The target was the ribonuclease P protein component from Actinomycetes.

Target sequence: MLAPSQRIGHSRDFTRAVRHGRRVRRGHLVAHIAPADEMTRCGFIVSKAVGNSVIRHRVTRRLRALCHDQYADLPPSSLVVLRALPSAGAASFDALRADLRQIAGTVRTR

Starting nanobody, numbered sequentially along the chain: QVQLVESGGGLVQAGGSLRLSCAASGSIEDAIMMGWYRQAPGKQRELVAAIIGNGSINYADSVKGRFTLSRDNAKNTVYLQMNSLKPEDTAVYYCNVLFENDYWGQGTQVTVSS

This is the structural model for those sequences.
């Protein structure tokens, strides 16, 4: 589970990452990545296109768990907003895990 | 493609109110972000207010407490309620909806006279 200090807490940071951040798409996920002042912070966008409220809550929980498990592999001092594509609602946990690993790998080589 | 049509602009005395509407030609339910930007003559286009896909709303500091952003997904419409208007709010106001592509309206003039 992500600590409160590891989550994006301000809507202006979401806006900055989404509007101006580097965009990396893999599988069922898009990452929006922008610089942060201190530690890396994660945020999540799961729209109604993903599914009903039950499905959206489940996808959000899975992405939080994945960010926690892969936290050391994320870019340092960054805002990382993970946006679920509509197909994420039907994706397995392992598929989402692989997507985030591919995103982290792409960001680290660039 | 999504077309955006703004309405509700006009001339208003300082301290007055206006409500801007932005009607989209298609669903805005899954937009990454939607809201309003403005551009005064000789100035850069700046964010006024935006709803992010997670539901949070970002307001420019200069409009906090005076402007309220809302949406009606059933009508594919975004609203900006502007209260306590000041001459420095004078600008062309642009509706913006971001999907994978960026969509902009043609703009609506708001003029606040003293």

All structures and binding outcomes here were computed, and none rests on a measured affinity.

The first variant carried Ser56Lys in the nanobody's CDR2 and was a poorer predicted binder than the starting design, which served as the baseline. The serine had only grazed the target's Ser11. With lysine, the complex could not be modelled reliably, so the contacts offered no explanation, and the mutation was dropped.

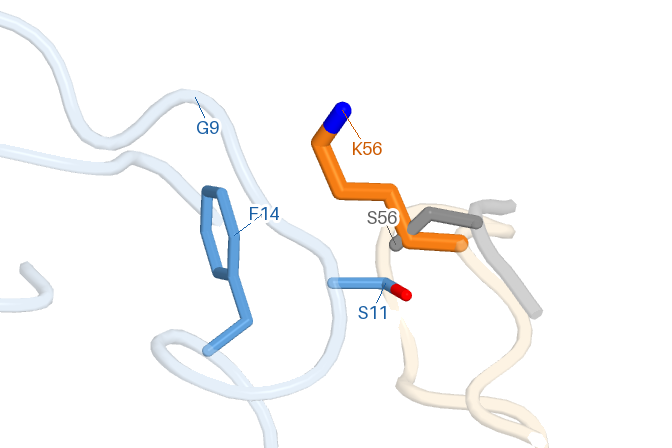
Ser56Lys near target Gly9, Ser11 and Phe14, with the old side chain in gray, the new one in orange and target residues in blue. Only one of the repeated predictions is pictured each time, with dashes for its possible hydrogen bonds; the text goes by what most predictions agree on, which may be fewer bonds.

Asn58Asp, also in CDR2, gave a better predicted binder. The asparagine had rested against the target's Ser11 and Arg12, in a helix, and hydrogen-bonded to its Thr15. Aspartate, nearly identical in shape but negatively charged, kept these contacts and added a salt bridge to Arg12. That ion pair probably outweighed the packing lost at binder Asp30 and Ile52. This variant became the baseline.

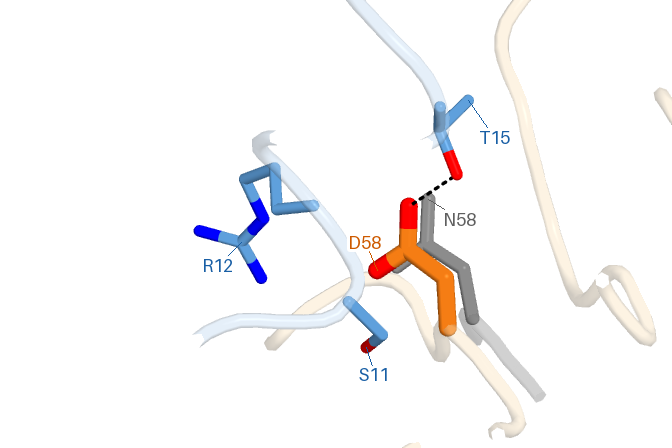
Asn58Asp beside target Ser11, Arg12 and Thr15.

Glu29Arg and Asp30Asn, made together in CDR1, left predicted binding about the same. Both acidic residues had been marginal, Glu29 brushing the target's Lys48 and Asp30 its Ser47 and Ala49. The new arginine hydrogen-bonded to the backbone of Lys48, and the asparagine lay against Ala49. Removing two negative charges and adding a positive one near a lysine may have offset these gains. The pair was not retained.

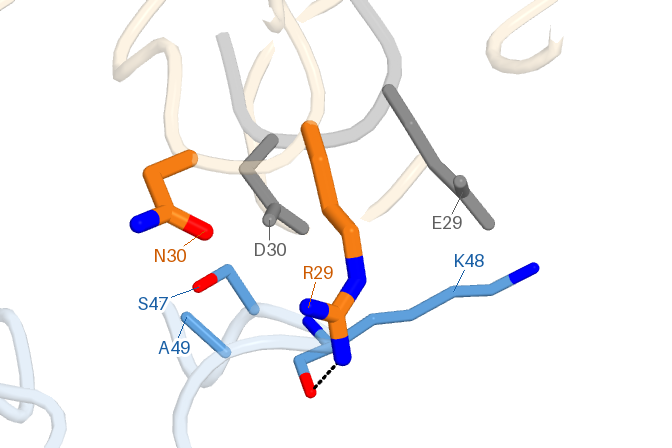
Glu29Arg and Asp30Asn beside target Ser47, Lys48 and Ala49.

With Met33Leu in CDR1, the nanobody was neither a better nor a poorer predicted binder. Methionine had leaned on the target's Thr15, whereas the shorter, branched leucine met Val18, a turn further along the helix. One packing contact had apparently been traded for another of similar value, and the baseline stood.

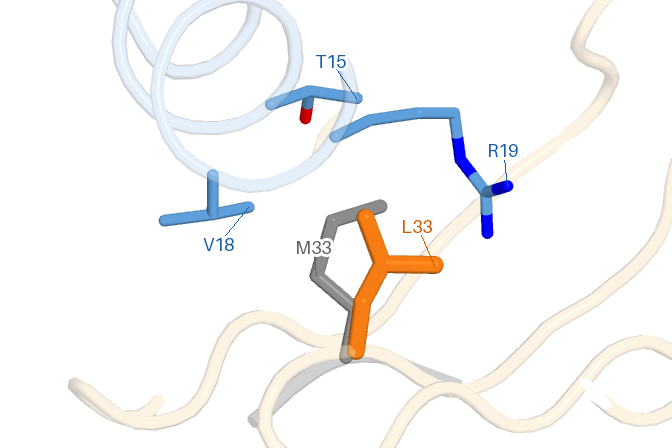
Met33Leu beside target Thr15, Val18 and Arg19.

Asn54Asp in CDR2 made a far poorer predicted binder and was discarded. The asparagine had lightly touched the target's Phe14, Phe44 and Ile45, but the aspartate held no consistent contact. Binder Asp58 also lost its packing on Arg12 and exchanged its hydrogen bond to Thr15 for one to Ser11. The same substitution had helped at position 58, where an arginine awaited the charge. Here the neighbors were hydrophobic, and probably could not repay the cost of stripping water from a carboxylate.

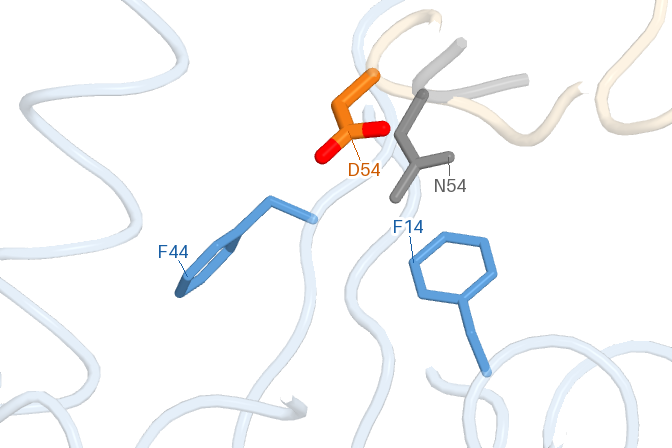
Asn54Asp near target Phe14 and Phe44.

The Leu98Gly variant, altered in CDR3, was a much poorer predicted binder. Leucine had made only glancing contact with the target's Val18, Arg19 and Arg23, yet without it no dependable binding arrangement emerged. Glycine removes a side chain and frees the backbone, so it may have loosened the loop that presented binder Glu100 and Asp102 to the target's arginines. Leucine stayed.

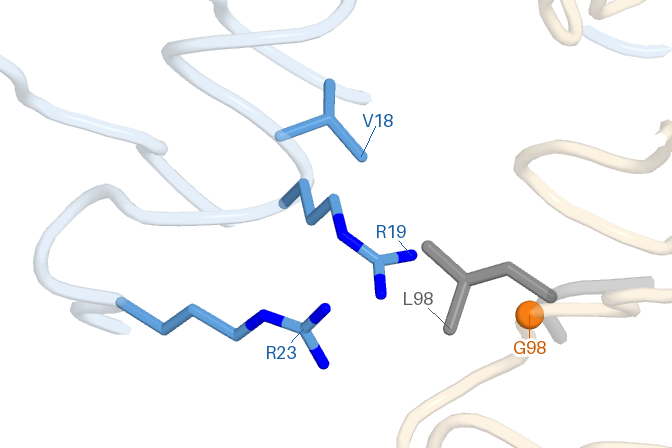
Leu98Gly near target Val18, Arg19 and Arg23.

Ser56Arg in CDR2 yielded a better predicted binder and was adopted as the baseline. Where serine had scarcely reached the target's Ser11, arginine hydrogen-bonded to the backbone of Gly9 and lay against Phe14. Elsewhere, binder Asn54 gained a hydrogen bond to the backbone of target Phe44, while Asp30 and Met33 gained packing on target Ala49 and Arg19, respectively. Since lysine had been unfavorable here, albeit in an earlier baseline, positive charge alone was an unlikely explanation. Arginine's flat guanidinium group, able both to donate hydrogen bonds and to lie on an aromatic ring, was the more plausible cause.

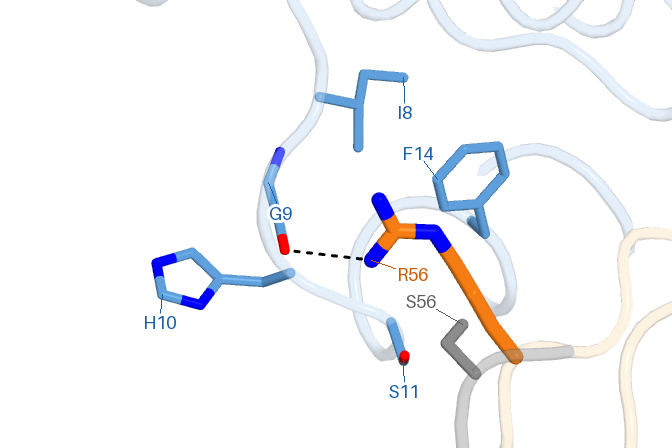
Ser56Arg beside target Ile8, Gly9, His10, Ser11 and Phe14.

Combining Ile52Pro in CDR2 with Asp102His in CDR3 produced a far poorer predicted binder. Ile52 had sat against the target's Ser11, Phe14 and Ile45, and Asp102 had formed a salt bridge with its Arg19. The variant could not be placed on the target with confidence. Proline might have distorted the backbone and histidine lacked the negative charge, but their effects could not be separated. Both were set aside.

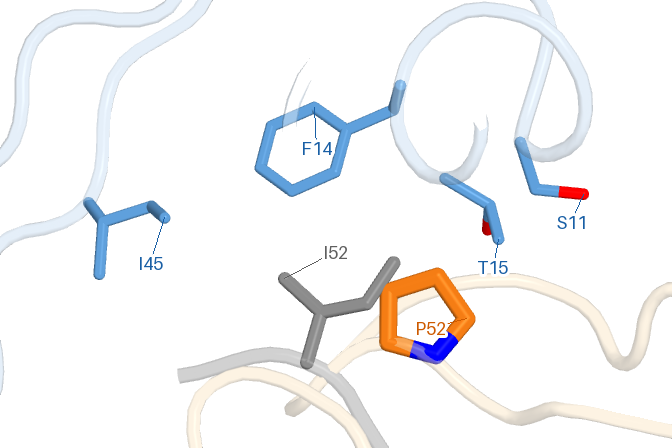
Ile52Pro near target Ser11, Phe14, Thr15 and Ile45.

The CDR2 pair Asn54Met and Ile57Gln was a poorer predicted binder and was not kept. Asparagine had bonded to the target's Phe44 backbone and packed on Ile45; methionine instead lay against Ser47, Lys48 and the target's own Arg56. Position 57 kept its backbone hydrogen bond to target Ser11. Binder Glu29 gained a salt bridge to Lys48, but Ile52 moved off Ser11 and Ile45 and onto Thr15. The lost bond and shifted packing may have been responsible, although a contribution from the glutamine could not be excluded.

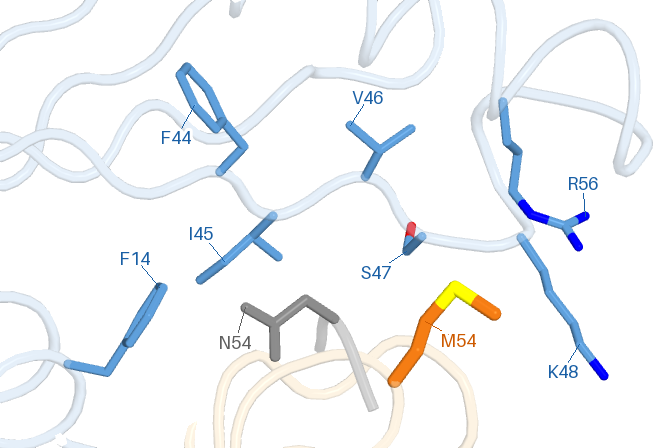
Asn54Met near target Phe14, Phe44, Ile45, Val46, Ser47, Lys48 and Arg56.

A better predicted binder came from Glu29Leu together with Met33Leu in CDR1, and both entered the baseline. Glutamate had hardly engaged the target's Lys48, whereas Leu29 packed against Lys48 and Ala49. Leu33 kept methionine's contacts with target Thr15 and Arg19 and added Val18, which binder Leu98 now met as well. Broader nonpolar contact plausibly explained the gain. Met33Leu alone had made little difference, but on a different baseline, so the credit could not be assigned to Leu29 alone.

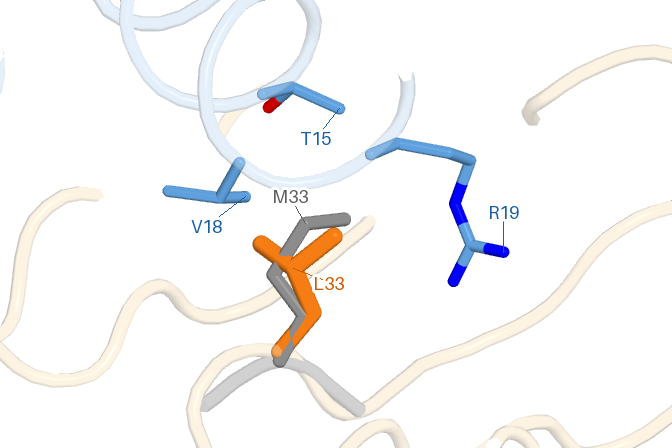
Met33Leu beside target Thr15, Val18 and Arg19.

Gly53Asn with Asp58Gly, both in CDR2, gave a much poorer predicted binder and went no further. Gly53 had lain just within reach of the target's Ile45, Val46 and Ser47, while Asp58 had supplied the salt bridge to Arg12 and the hydrogen bond to Thr15. No reliable complex was obtained. Crowding at position 53, loss of the aspartate, or both could have been the cause.

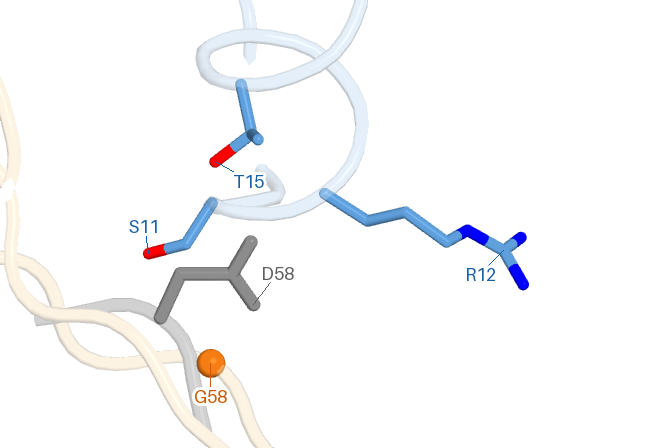
Asp58Gly near target Ser11, Arg12 and Thr15.

Asp30Asn in CDR1 and Tyr59Arg in CDR2 together made a better predicted binder, which replaced the baseline. Asparagine kept the aspartate's contact with target Ala49 and also reached Pro86, nonpolar neighbors that might suit a neutral amide better than a charge. Position 59 hydrogen-bonded to target Arg12 through its backbone both before and after, so the contacts showed no role for its new side chain. Binder Tyr37 lost some packing on Arg19. Neither mutation was tested alone, and the gain belonged to the pair.

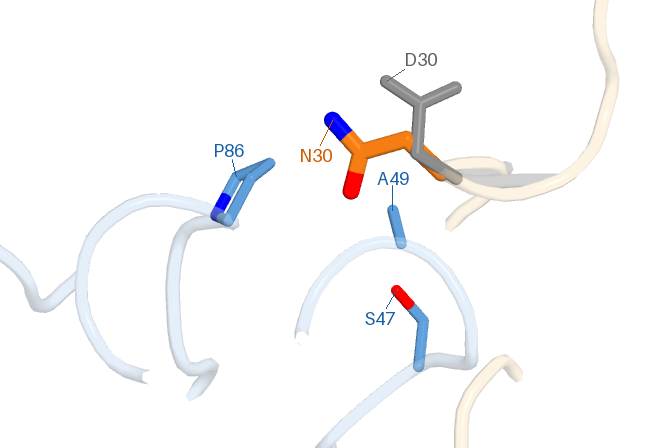
Asp30Asn beside target Ser47, Ala49 and Pro86.

Asp58Pro left the nanobody a far poorer predicted binder. Of the aspartate's partners on the target, Ser11, Arg12 and Thr15, proline retained only Ser11. The neighboring binder residue, Ile57, lost its backbone hydrogen bond to Ser11, and Ile52 and Leu33 each lost packing. Proline thus seemed both to remove the polar anchor and to disturb the surrounding backbone. Aspartate was retained.

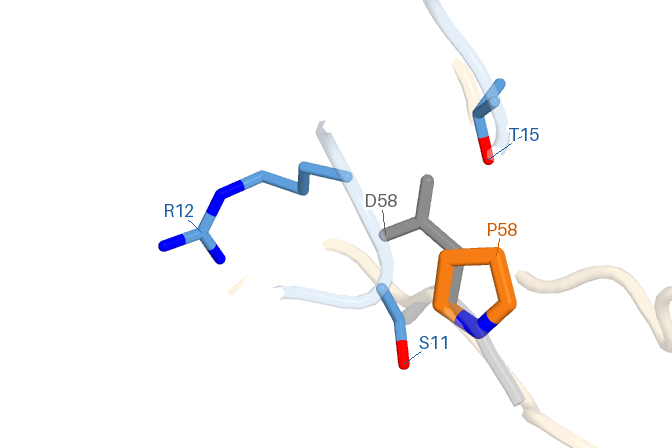
Asp58Pro beside target Ser11, Arg12 and Thr15.

The CDR2 variant bearing Arg56Asn and Asp58Glu was a much poorer predicted binder and was rejected. Glutamate reproduced the aspartate's contacts, including the salt bridge to target Arg12. Asparagine, however, gave up the arginine's bond to target Gly9 and only skimmed Ser11 and Phe14. Binder Asn54 lost its bond to Phe44, and Leu33 its contact with Val18. The contacts pointed toward position 56, though the longer glutamate might also have shifted the loop.

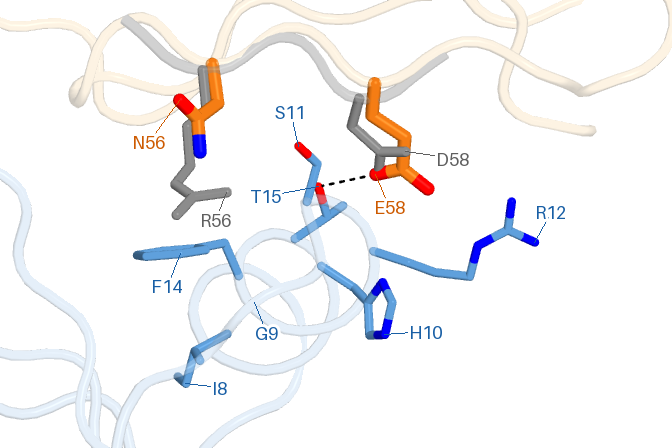
Arg56Asn and Asp58Glu near target Ile8, Gly9, His10, Ser11, Arg12, Phe14 and Thr15.

The reversion Arg56Ser was a poorer predicted binder. Serine made only faint contact with the target's Ser11, forfeiting the Gly9 hydrogen bond and the packing on Phe14. Binder Tyr37 regained packing on Arg19, but Leu33 slipped from Val18. This single mutation indicated that the arginine still mattered after the intervening changes, and it remained in the baseline.

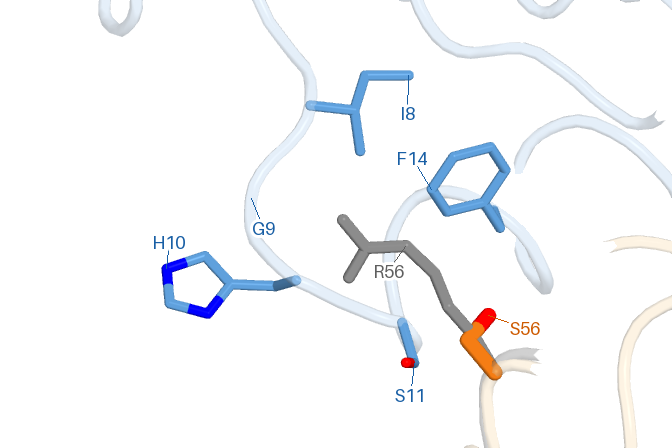
Arg56Ser near target Ile8, Gly9, His10, Ser11 and Phe14.

Gly53Arg in CDR2 resulted in a far poorer predicted binder and was not adopted. Glycine had sat close to the target's Ile45, Val46 and Ser47, and with arginine no trustworthy arrangement was found. As in the variant containing Gly53Asn, there may have been no room for a side chain, or the loop may have needed a backbone shape that glycine adopts most easily.

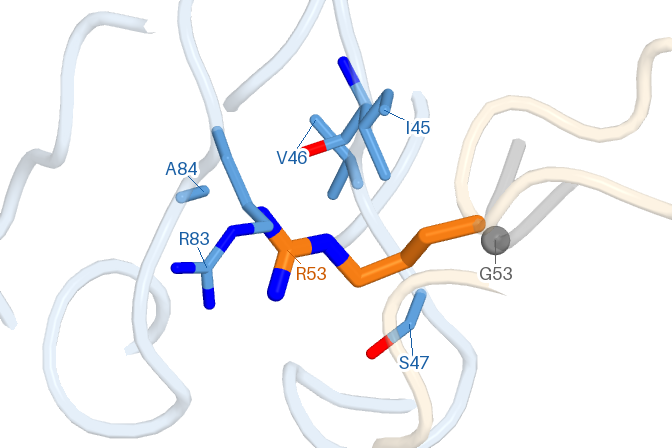
Gly53Arg, laid onto the earlier design's pose, near target Ile45, Val46, Ser47, Arg83 and Ala84.

The best design overall carried Glu29Leu, Asp30Asn, Met33Leu, Ser56Arg, Asn58Asp and Tyr59Arg. It was a far better predicted binder than the starting nanobody, with a confidently modelled interface.

Final sequence: QVQLVESGGGLVQAGGSLRLSCAASGSILNAILMGWYRQAPGKQRELVAAIIGNGRIDRADSVKGRFTLSRDNAKNTVYLQMNSLKPEDTAVYYCNVLFENDYWGQGTQVTVSS

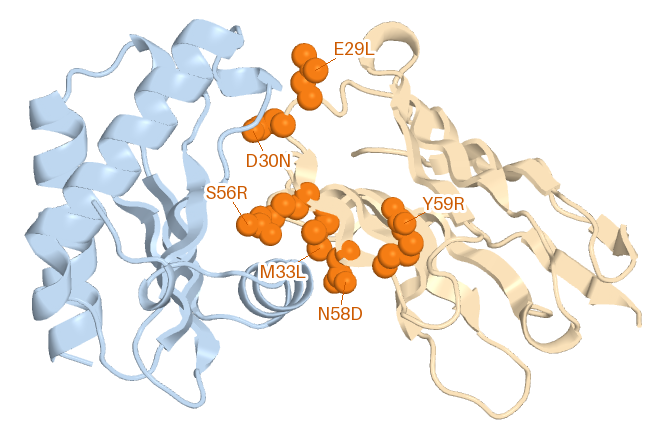
The final complex, with the target in pale blue, the binder in pale orange and side chains that differ from the start as orange spheres.

For this target, the predictions favored acidic side chains placed directly against its arginines: binder Asp58 at Arg12, Asp102 at Arg19, and Glu100 at Arg23 and Arg83. Binder Tyr37 and Asn96 added hydrogen bonds to Arg19. Between these charges, the modelled interface relied on aliphatic packing, with binder Ile52 on Phe14 and Ile45, and Ile32, Leu33 and Leu98 around Val18. In CDR2, the predictions favored arginine at position 56 to reach target Gly9 and Phe14, a neutral asparagine at 54 to bond with the Phe44 backbone, and glycine at 53. Uncharged residues at binder positions 29 and 30 suited the region around target Ala49, although they were tested only in combinations, as was Arg59.

The predictions disfavored an unpaired charge at binder position 54, bulk at 53, lysine or a short side chain at 56, proline at 58 and glycine at 98. Even residues that seemed hardly to touch the target, such as Gly53 and Leu98, could be costly to replace.